The target is an FeS cluster biogenesis domain-containing protein from Paenibacillus.

Target sequence: MYIHLTDAAAERLSSYDLAEGERFRLVYDAEGCGCAVSGVAALWLTNAPESDEREAQTNVGNVSIAYLQRHEVFFEDRLRLDYNPERRAFRLSSNGQIYGNGIDVIDRRAALRTPADAPR

Starting antibody Fv, with heavy (H:) and light (L:) chains each numbered sequentially: VH: EVQLVQSGAEVKKPGASVKVSCKASGYTFLLHDIHWVRQAPGQGLEWIGGINTAFDVIIYRRKFQGRVTMTADTSTSTVYMELSSLRSEDTAVYYCAREHDDSFDYWGQGTLVTVSS VL: DVQVTQSPSSLSASVGDRVTITCRSSQSTDGEWWKNSLSWYLHKPGKAPQLLIYEISNRASGVPDRFSGSGSGTDFTLTISSLQPEDFATYYCMQVYDLVYTFGQGTKVEIK

The predicted pose of the binder on its target:
Amino acid sequence: MYIHLTDAAAERLSSYDLAEGERFRLVYDAEGCGCAVSGVAALWLTNAPESDEREAQTNVGNVSIAYLQRHEVFFEDRLRLDYNPERRAFRLSSNGQIYGNGIDVIDRRAALRTPADAPR
Amino acid sequence: EVQLVQSGAEVKKPGASVKVSCKASGYTFLLHDIHWVRQAPGQGLEWIGGINTAFDVIIYRRKFQGRVTMTADTSTSTVYMELSSLRSEDTAVYYCAREHDDSFDYWGQGTLVTVSS
Amino acid sequence: DVQVTQSPSSLSASVGDRVTITCRSSQSTDGEWWKNSLSWYLHKPGKAPQLLIYEISNRASGVPDRFSGSGSGTDFTLTISSLQPEDFATYYCMQVYDLVYTFGQGTKVEIK
């Protein structure tokens, strides 16, 4: 998977202060409705590893975007990520499709705790 | 075998709306977009728009924006195109087509829409 | 808006002739990081269009090897090396660029 970031998208993602193990992840999120399944494209800010996680190639060296191998079938192999600063939203598209308008970064980072502090 | 089967011919008056269906079979519906292309009498092929069935996101040619709506029903593997505020120049054969690799590899049989006063 | 122009608009030919149809786009794909997204279609009266060529030069499944596509930038060509009776039809190119699908006006290939 290759993701071409516009200058605006790269600037916006670079503005996050990522700790070690934190990353952006492109996901296909189908959790909203149980029966008929159209999902949404989302960008997760996460620190939770996934076994099928892969790194997307991008046009910028200082921004990393991961994706899940199980979601790859829903996307094309060449994508564009753009950001509109006035709307504060990303758009994900290919040459011939739109995957999402109004995509925001969703913070999915868990608070780090020792195992003795973690609730069950 | 991939098949796209469209609803039957329609006759409409100017100012009305038309809704054409396209039922897909023989492939995984969510893995391919469905697009709509028309041909007016004596004219070439004209792209109208398409729907990304997995993400339920629509694109339209600017000429049709505001007059065209597309929906997908994943439970029946069916796409619908509705064209409103019909005019005589909307008289055409309307095709649905499956998108693959930025091309249209399978097509419906076509639906004749006639707009006459 | 992208404009796509085919040449010629029509031609007359005999079985066995070599036929060349050109497609010219107002939008170049040279140097773009996208795939070159130009395809060719055959259309006969009363039938749905049929995909012949995708991504400039790749034959669709079941398409005979007498059909070939070439080109780059703004200029593209469909060639039929030896015209057959079933090849008398109208041919369309289509470019996809930045969420817009644009057909050429068509080229009618008629029997001489």

Nothing here has been measured at the bench; the structures and the effects on binding are all computed predictions.

## Variant 1: CDR-H1 and CDR-L1

H:L31P + L:W34N likely makes the Fv a far looser binder than its parent, the starting design. In the parent, H:L31 rests on the target's helical V73 and F74, and L:W34 lies against R80, S94 and N95 (unprefixed residues are the target's). The variant cannot be placed reliably on the target. Both substitutions plausibly cost packing, but their shares cannot be separated, and the parent stays.

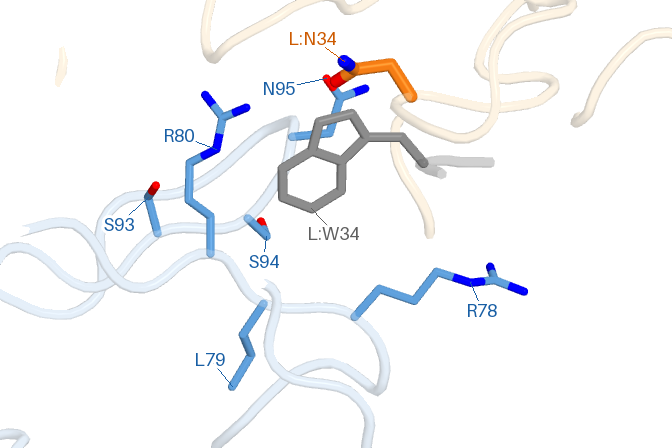
L:W34N laid onto the parent's pose near R80, S94 and N95, with the old side chain gray, the new one orange and target residues blue. In every panel, a dashed line is a polar contact in that particular model; the discussion ignores those that don't recur across predictions.

## Variant 2: CDR-H3 and CDR-L1

Following H:E99R + L:W33L, the predicted complex is far more stable. H:E99 only grazes Q97, whereas the arginine forms a salt bridge with E76 and packs against G96 and Q97. L:L33 keeps the tryptophan's contacts with Y2, H4 and R80, and trades packing on R78 and L79 for a backbone hydrogen bond to R78. Among other gains, L:D98 pairs with R80.

Replacing an acid near E76 is an attractive explanation, though the smaller leucine may also help. This variant becomes the parent.

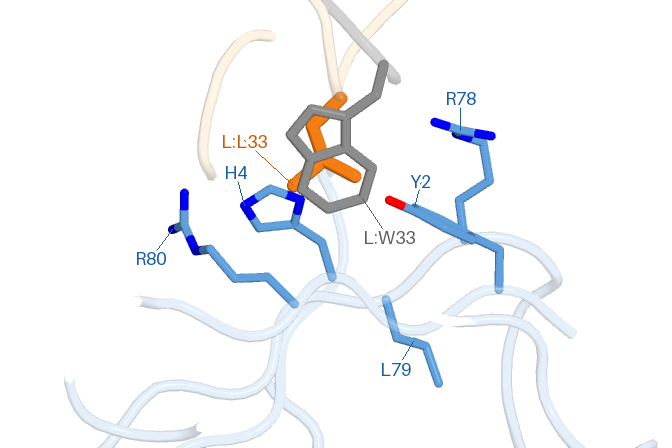
L:W33L beside target Y2, H4, R78, L79 and R80.

## Variant 3: CDR-H3 and CDR-L3

The H:R99Q + L:V96Y variant looks, in the prediction, like a far worse binder than the parent. It has no dependable pose, so only the old contacts can guide us. Glutamine cannot form the salt bridge to E76, and tyrosine may crowd the spot where L:V96 touches N95 and hydrogen bonds to it through the backbone. Neither is kept.

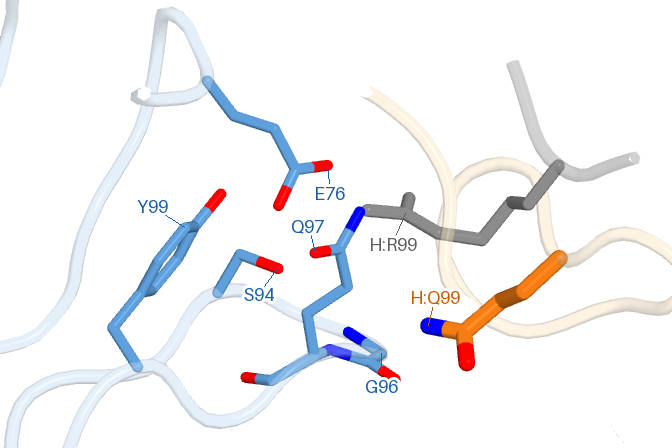
H:R99Q with target E76, G96 and Q97.

## Variant 4: CDR-L3

L:Y97F + L:L99W is expected to loosen binding greatly, and is dropped. L:Y97 hardly meets N95, but L:L99 makes a main-chain hydrogen bond with it and lies along G96, Q97 and I98. An indole may be too large for that close fit, although the paired substitutions and an uncertain pose leave this a guess.

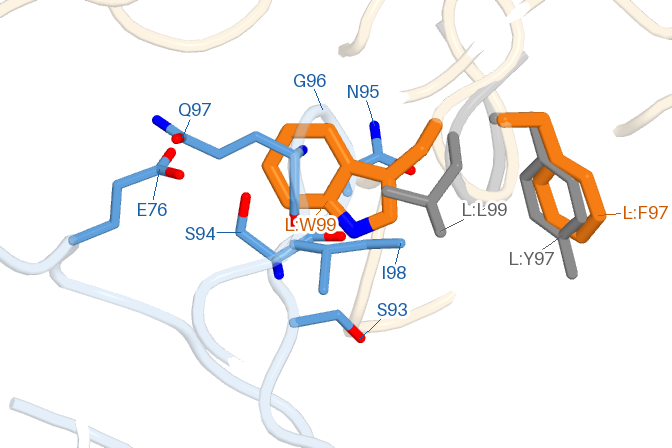
L:Y97F + L:L99W laid onto the parent's pose, with target E76 and S93 through I98.

## Variant 5: CDR-L1

With L:L33D + L:S37D, the modelled complex is much less stable. L:D33 touches and hydrogen bonds to H4, but gives up the leucine's contacts with Y2, R78 and R80. L:D37 loses the serine's hydrogen bond to N95, and the bridge from L:D98 to R80 also goes. Nearby arginines are apparently not enough to make this pair of acids welcome, and the parent stays.

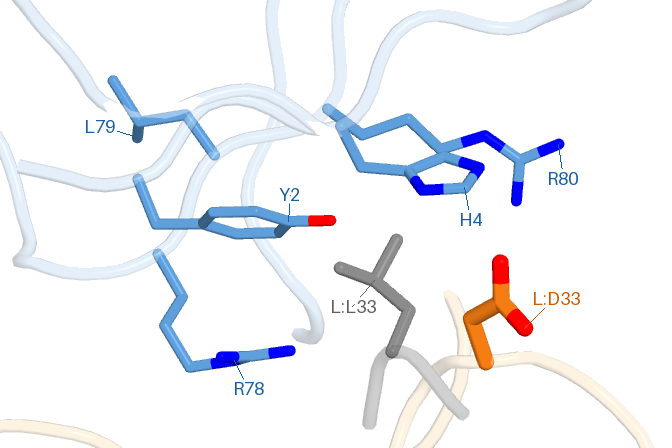
L:L33D with target Y2, H4, R78 and R80.

## Variant 6: CDR-L1 and CDR-L3

L:L33Y + L:Y97R looks like neither a better nor a worse predicted binder than the parent, which is retained. Tyrosine reproduces the leucine's packing on Y2, H4 and R80 and its backbone bond to R78, suggesting that this patch accepts either an aliphatic or an aromatic cover. L:R97, like the tyrosine it replaces, only brushes N95.

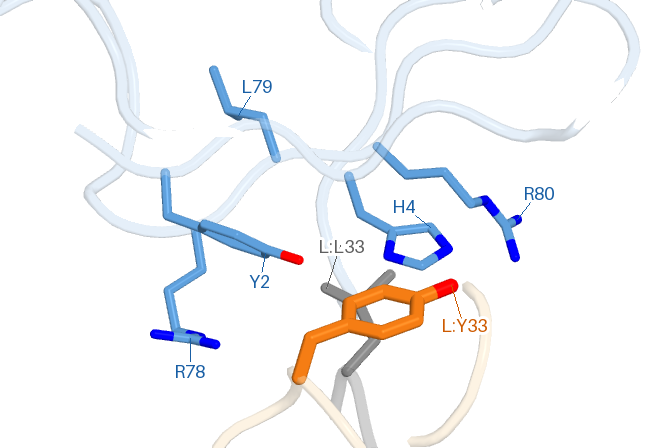
L:L33Y against target Y2, H4, R78 and R80.

## Variant 7: CDR-H3 and CDR-L1

H:R99L + L:W34N likely leaves binding neither tighter nor looser. That is surprising, since H:L99 keeps only Q97, with no salt bridge to E76, and L:N34 keeps only N95. New contacts may compensate: L:E32 packs against and hydrogen bonds to Y2, and H:A54 settles on Y28.

The parent stays, but neither its arginine nor its tryptophan appears indispensable. This also casts suspicion on H:L31P in variant 1, although the background there differs.

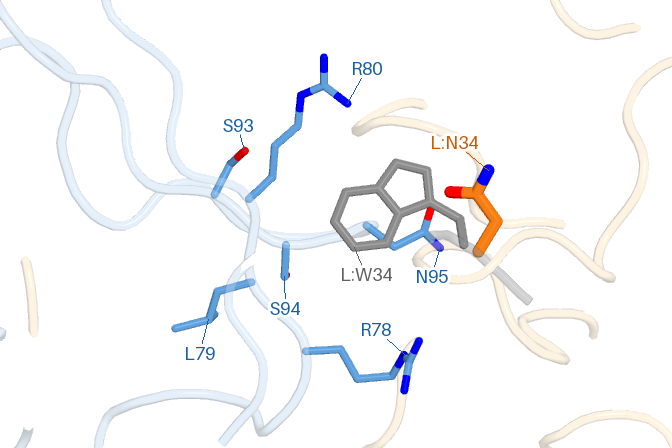
L:W34N near target R80, S94 and N95.

## Variant 8: CDR-H3 and CDR-L1

After H:R99L + L:W34G, the computed complex is less stable than the parent's, and the pair is dropped. H:L99 again touches only Q97, so the difference from variant 7 comes down to glycine versus asparagine. L:G34 merely skims R78 and leaves N95, as does H:D102. New contacts from L:E32 to H4 and R80 do not make up the deficit, suggesting that a side chain reaching N95 matters here.

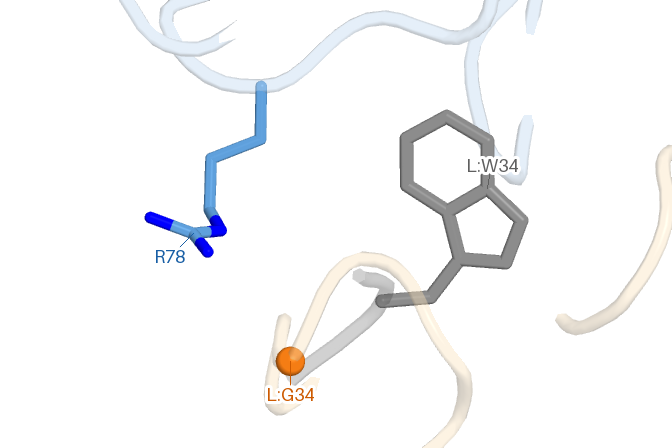
L:W34G near target R78, with the parent laid onto the new pose.

## Variant 9: CDR-L1 and CDR-L3

The L:E32D + L:L99F variant is predicted to be a far worse binder. L:D32 loses the backbone hydrogen bond to R78 and only grazes H4 and D7. L:F99 keeps I98 but shifts to R91 and S93, abandoning G96, Q97 and the main-chain bond with N95. H:D102 lets go of N95 too. The grip on this target loop seems disturbed, though either substitution could be responsible, and neither is kept.

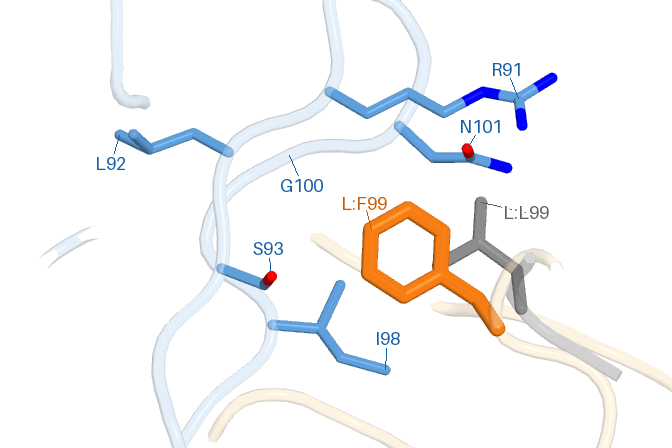
L:L99F near target R91, S93 and I98, with the parent laid onto the new pose.

## Variant 10: CDR-H1 and CDR-H2

H:D33P + H:A54G likely makes the Fv a tighter binder than the parent. Proline packs against Q97, where the aspartate only brushes G96 and Q97. H:G54 preserves the alanine's backbone hydrogen bonds to Y28 and G39. Proline may offer a better surface with no charge to desolvate, and glycine may ease the backbone geometry, but neither is tested alone. Both go forward in the new parent.

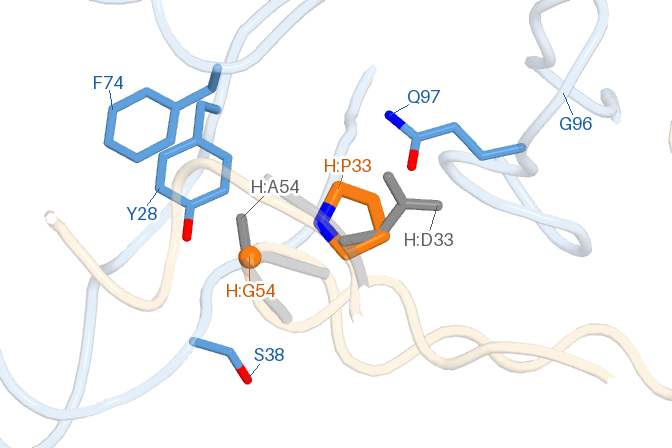
H:D33P + H:A54G with target Y28, S38, F74, G96 and Q97.

## Variant 11: CDR-H3 and CDR-L1

Following H:R99Y + L:E32Y, the predicted complex is about equally stable. H:Y99 replaces the salt bridge with a hydrogen bond and packing against E76, while still covering G96 and Q97. L:Y32 keeps the backbone bond to R78 and adds contact with H4, and L:Y101 gains a hydrogen bond to Q97. The exchange seems even, and the parent stays.

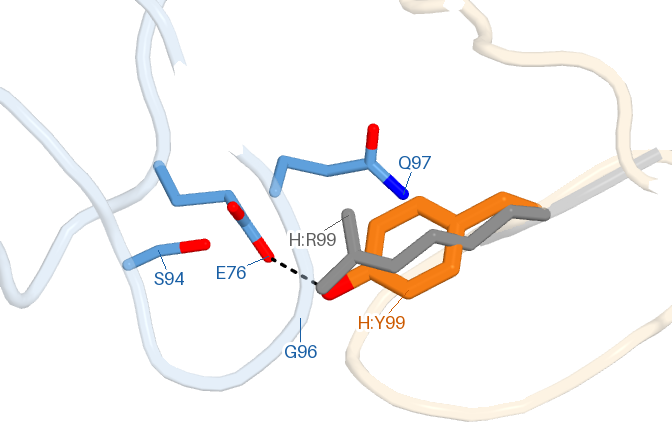
H:R99Y beside target E76, G96 and Q97.

## Variant 12: CDR-H2 and CDR-H3

H:T53P + H:R99Y looks, as modelled, no better or worse a binder than the parent, and is not adopted. Tyrosine again engages E76, G96 and Q97, supporting the idea that a neutral donor can stand in for arginine. H:P53 makes a backbone hydrogen bond to S38, which the threonine scarcely reaches, while H:N52 switches its hydrogen bond from the I98 backbone to Q97.

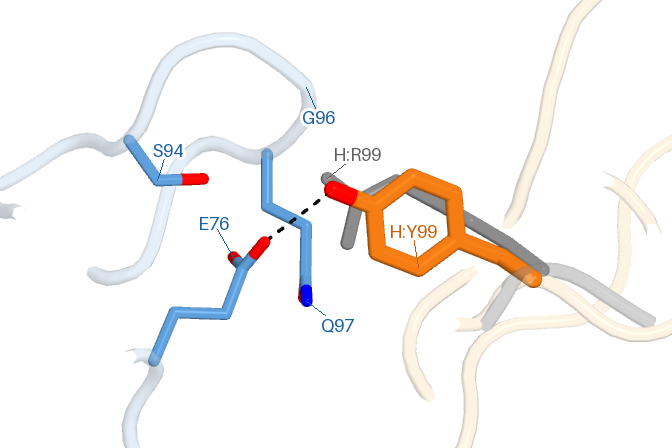
H:R99Y with target E76, S94, G96 and Q97.

## Variant 13: CDR-H2 and CDR-L1

H:I59L + L:S37R is expected neither to tighten nor to loosen binding. H:L59 holds I98 but loses Q97, and H:R99 also slips off Q97. L:R37 is as marginal at N95 as the serine is in this parent. Some packing around Q97 thus seems dispensable, and the parent is unchanged.

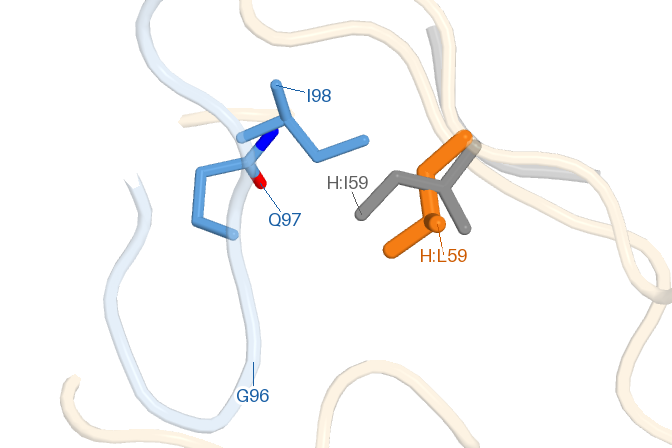
H:I59L beside target G96, Q97 and I98.

## Variant 14: CDR-H2 and CDR-H3

With H:T53P + H:R99D, the computed complex is far less stable, and the pair is dropped. H:P53 only brushes S38, and H:D99 has no lasting contact in place of the arginine's with E76, G96 and Q97. Variant 12 differs only in having tyrosine here, so the damage belongs to the aspartate. Repulsion from E76 is the likely cause, consistent with the tolerance of leucine and tyrosine and with the gain when the original glutamate is replaced.

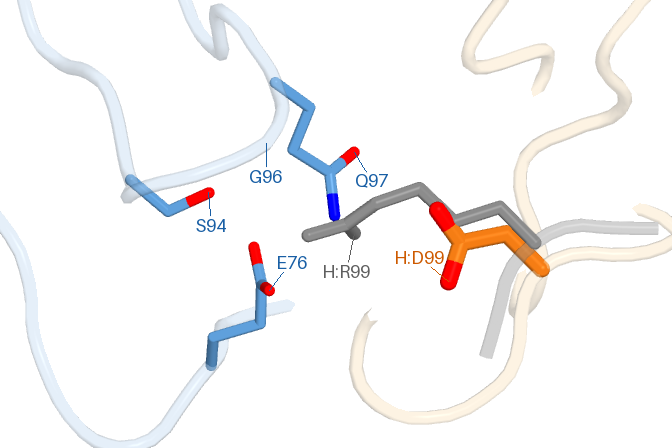
H:R99D with target E76, G96 and Q97.

## Variant 15: CDR-H2 and CDR-H3

The H:T53P + H:D101K variant looks about level with the parent in predicted binding. Neither H:D101 nor the lysine holds a steady contact, which probably explains why reversing the charge matters so little. H:P53 bonds to S38 through its backbone, while H:P33 and H:R99 lose their packing on Q97 and H:N52 its bond to I98. The parent stays.

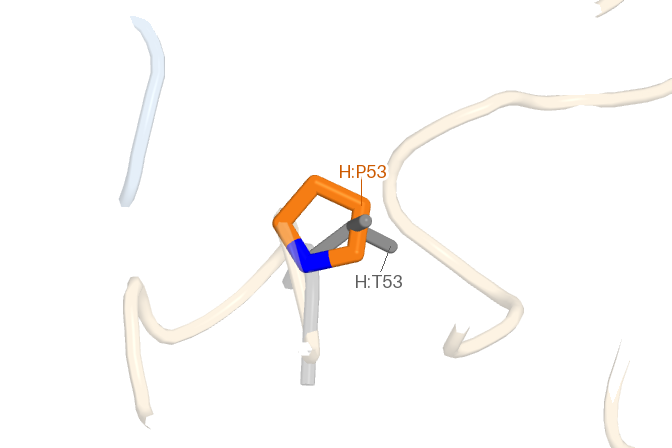
H:T53P, with no target residue near enough to be drawn.

## Variant 16: CDR-H3 and CDR-L3

H:R99S + L:L99E likely makes a far looser binder, with no trustworthy placement on the target. Serine gives up the arginine's charge and reach toward E76, while glutamate puts a charge where L:L99 lies on G96, Q97 and I98. Both substitutions bear on the same target loop, so neither can be singled out, and neither is kept.

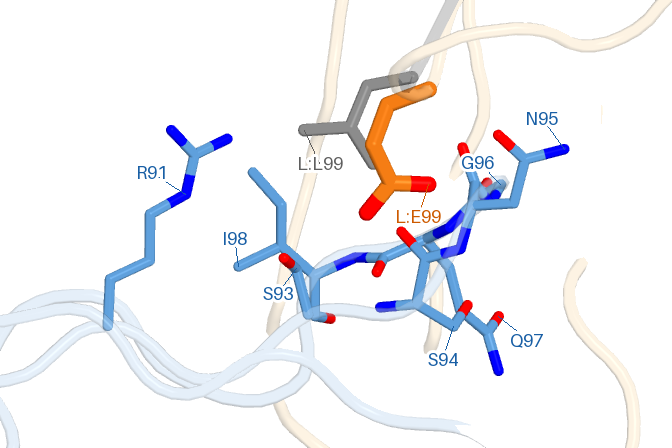
L:L99E laid onto the parent's pose near target N95, G96, Q97 and I98.

## Variant 17: CDR-H1 and CDR-H3

Following H:L30T + H:D102G, the modelled complex is less stable, and the parent stands. H:T30 touches V37 where the leucine touches S38. Glycine removes an acid lying close to E76, but also removes the hydrogen bond and packing that H:D102 offers N95. Those contacts may outweigh the repulsion, though the threonine could share the blame.

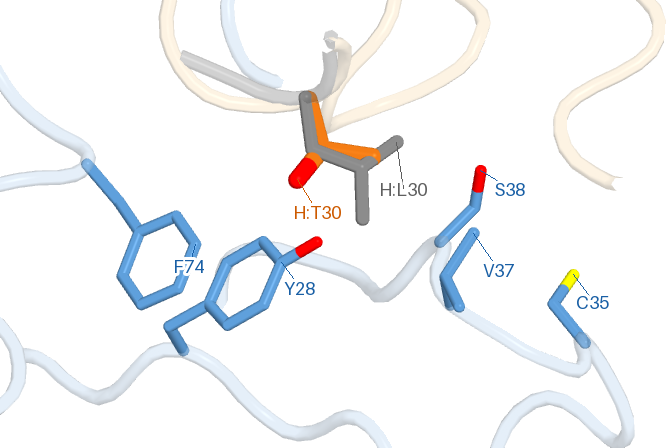
H:L30T near target Y28, V37 and S38.

## What the target wants

The best design is variant 10, which carries H:D33P + H:A54G + H:E99R + L:W33L relative to the start. It is predicted to bind far better than the starting Fv, with a confidently modelled interface.

Final design: VH: EVQLVQSGAEVKKPGASVKVSCKASGYTFLLHPIHWVRQAPGQGLEWIGGINTGFDVIIYRRKFQGRVTMTADTSTSTVYMELSSLRSEDTAVYYCARRHDDSFDYWGQGTLVTVSS VL: DVQVTQSPSSLSASVGDRVTITCRSSQSTDGELWKNSLSWYLHKPGKAPQLLIYEISNRASGVPDRFSGSGSGTDFTLTISSLQPEDFATYYCMQVYDLVYTFGQGTKVEIK

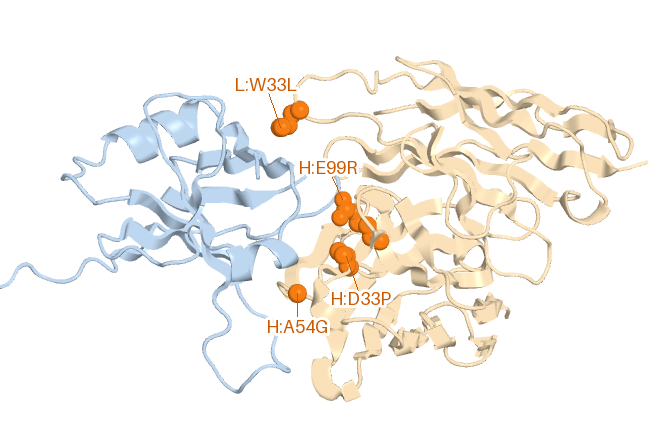
The whole final complex, with the target pale blue, the binder pale orange and side chains that differ from the start as orange spheres.

The predictions favor a close grip on the target loop from N95 to I98. L:V96, L:D98 and L:L99 supply backbone hydrogen bonds to N95, supported by H:D102 and by L:Y101 at G96. Modest aliphatic side chains look safest at L:96 and L:99, since every variant with an aromatic or acidic replacement there fares far worse, albeit always alongside another substitution. At L:34, the predictions prefer a side chain that reaches N95, tryptophan or asparagine, over glycine.

Opposite E76, they favor arginine or tyrosine at H:99, tolerate leucine in one pairing, and strongly disfavor an acid. At L:33, leucine or tyrosine covers Y2, H4 and R80, which aspartate fails to do. Proline at H:33, against Q97, and glycine at H:54, bonded to Y28 and G39, are favored as a pair.

The modelled interface also keeps H:L31 on V73 and F74, where proline is suspect, and the aromatic H:F55 among Y28, V40, A41, F74, F75 and Y99, though no variant tests that residue. Peripheral positions such as L:97 and H:101 accept a positive charge with no evident predicted gain.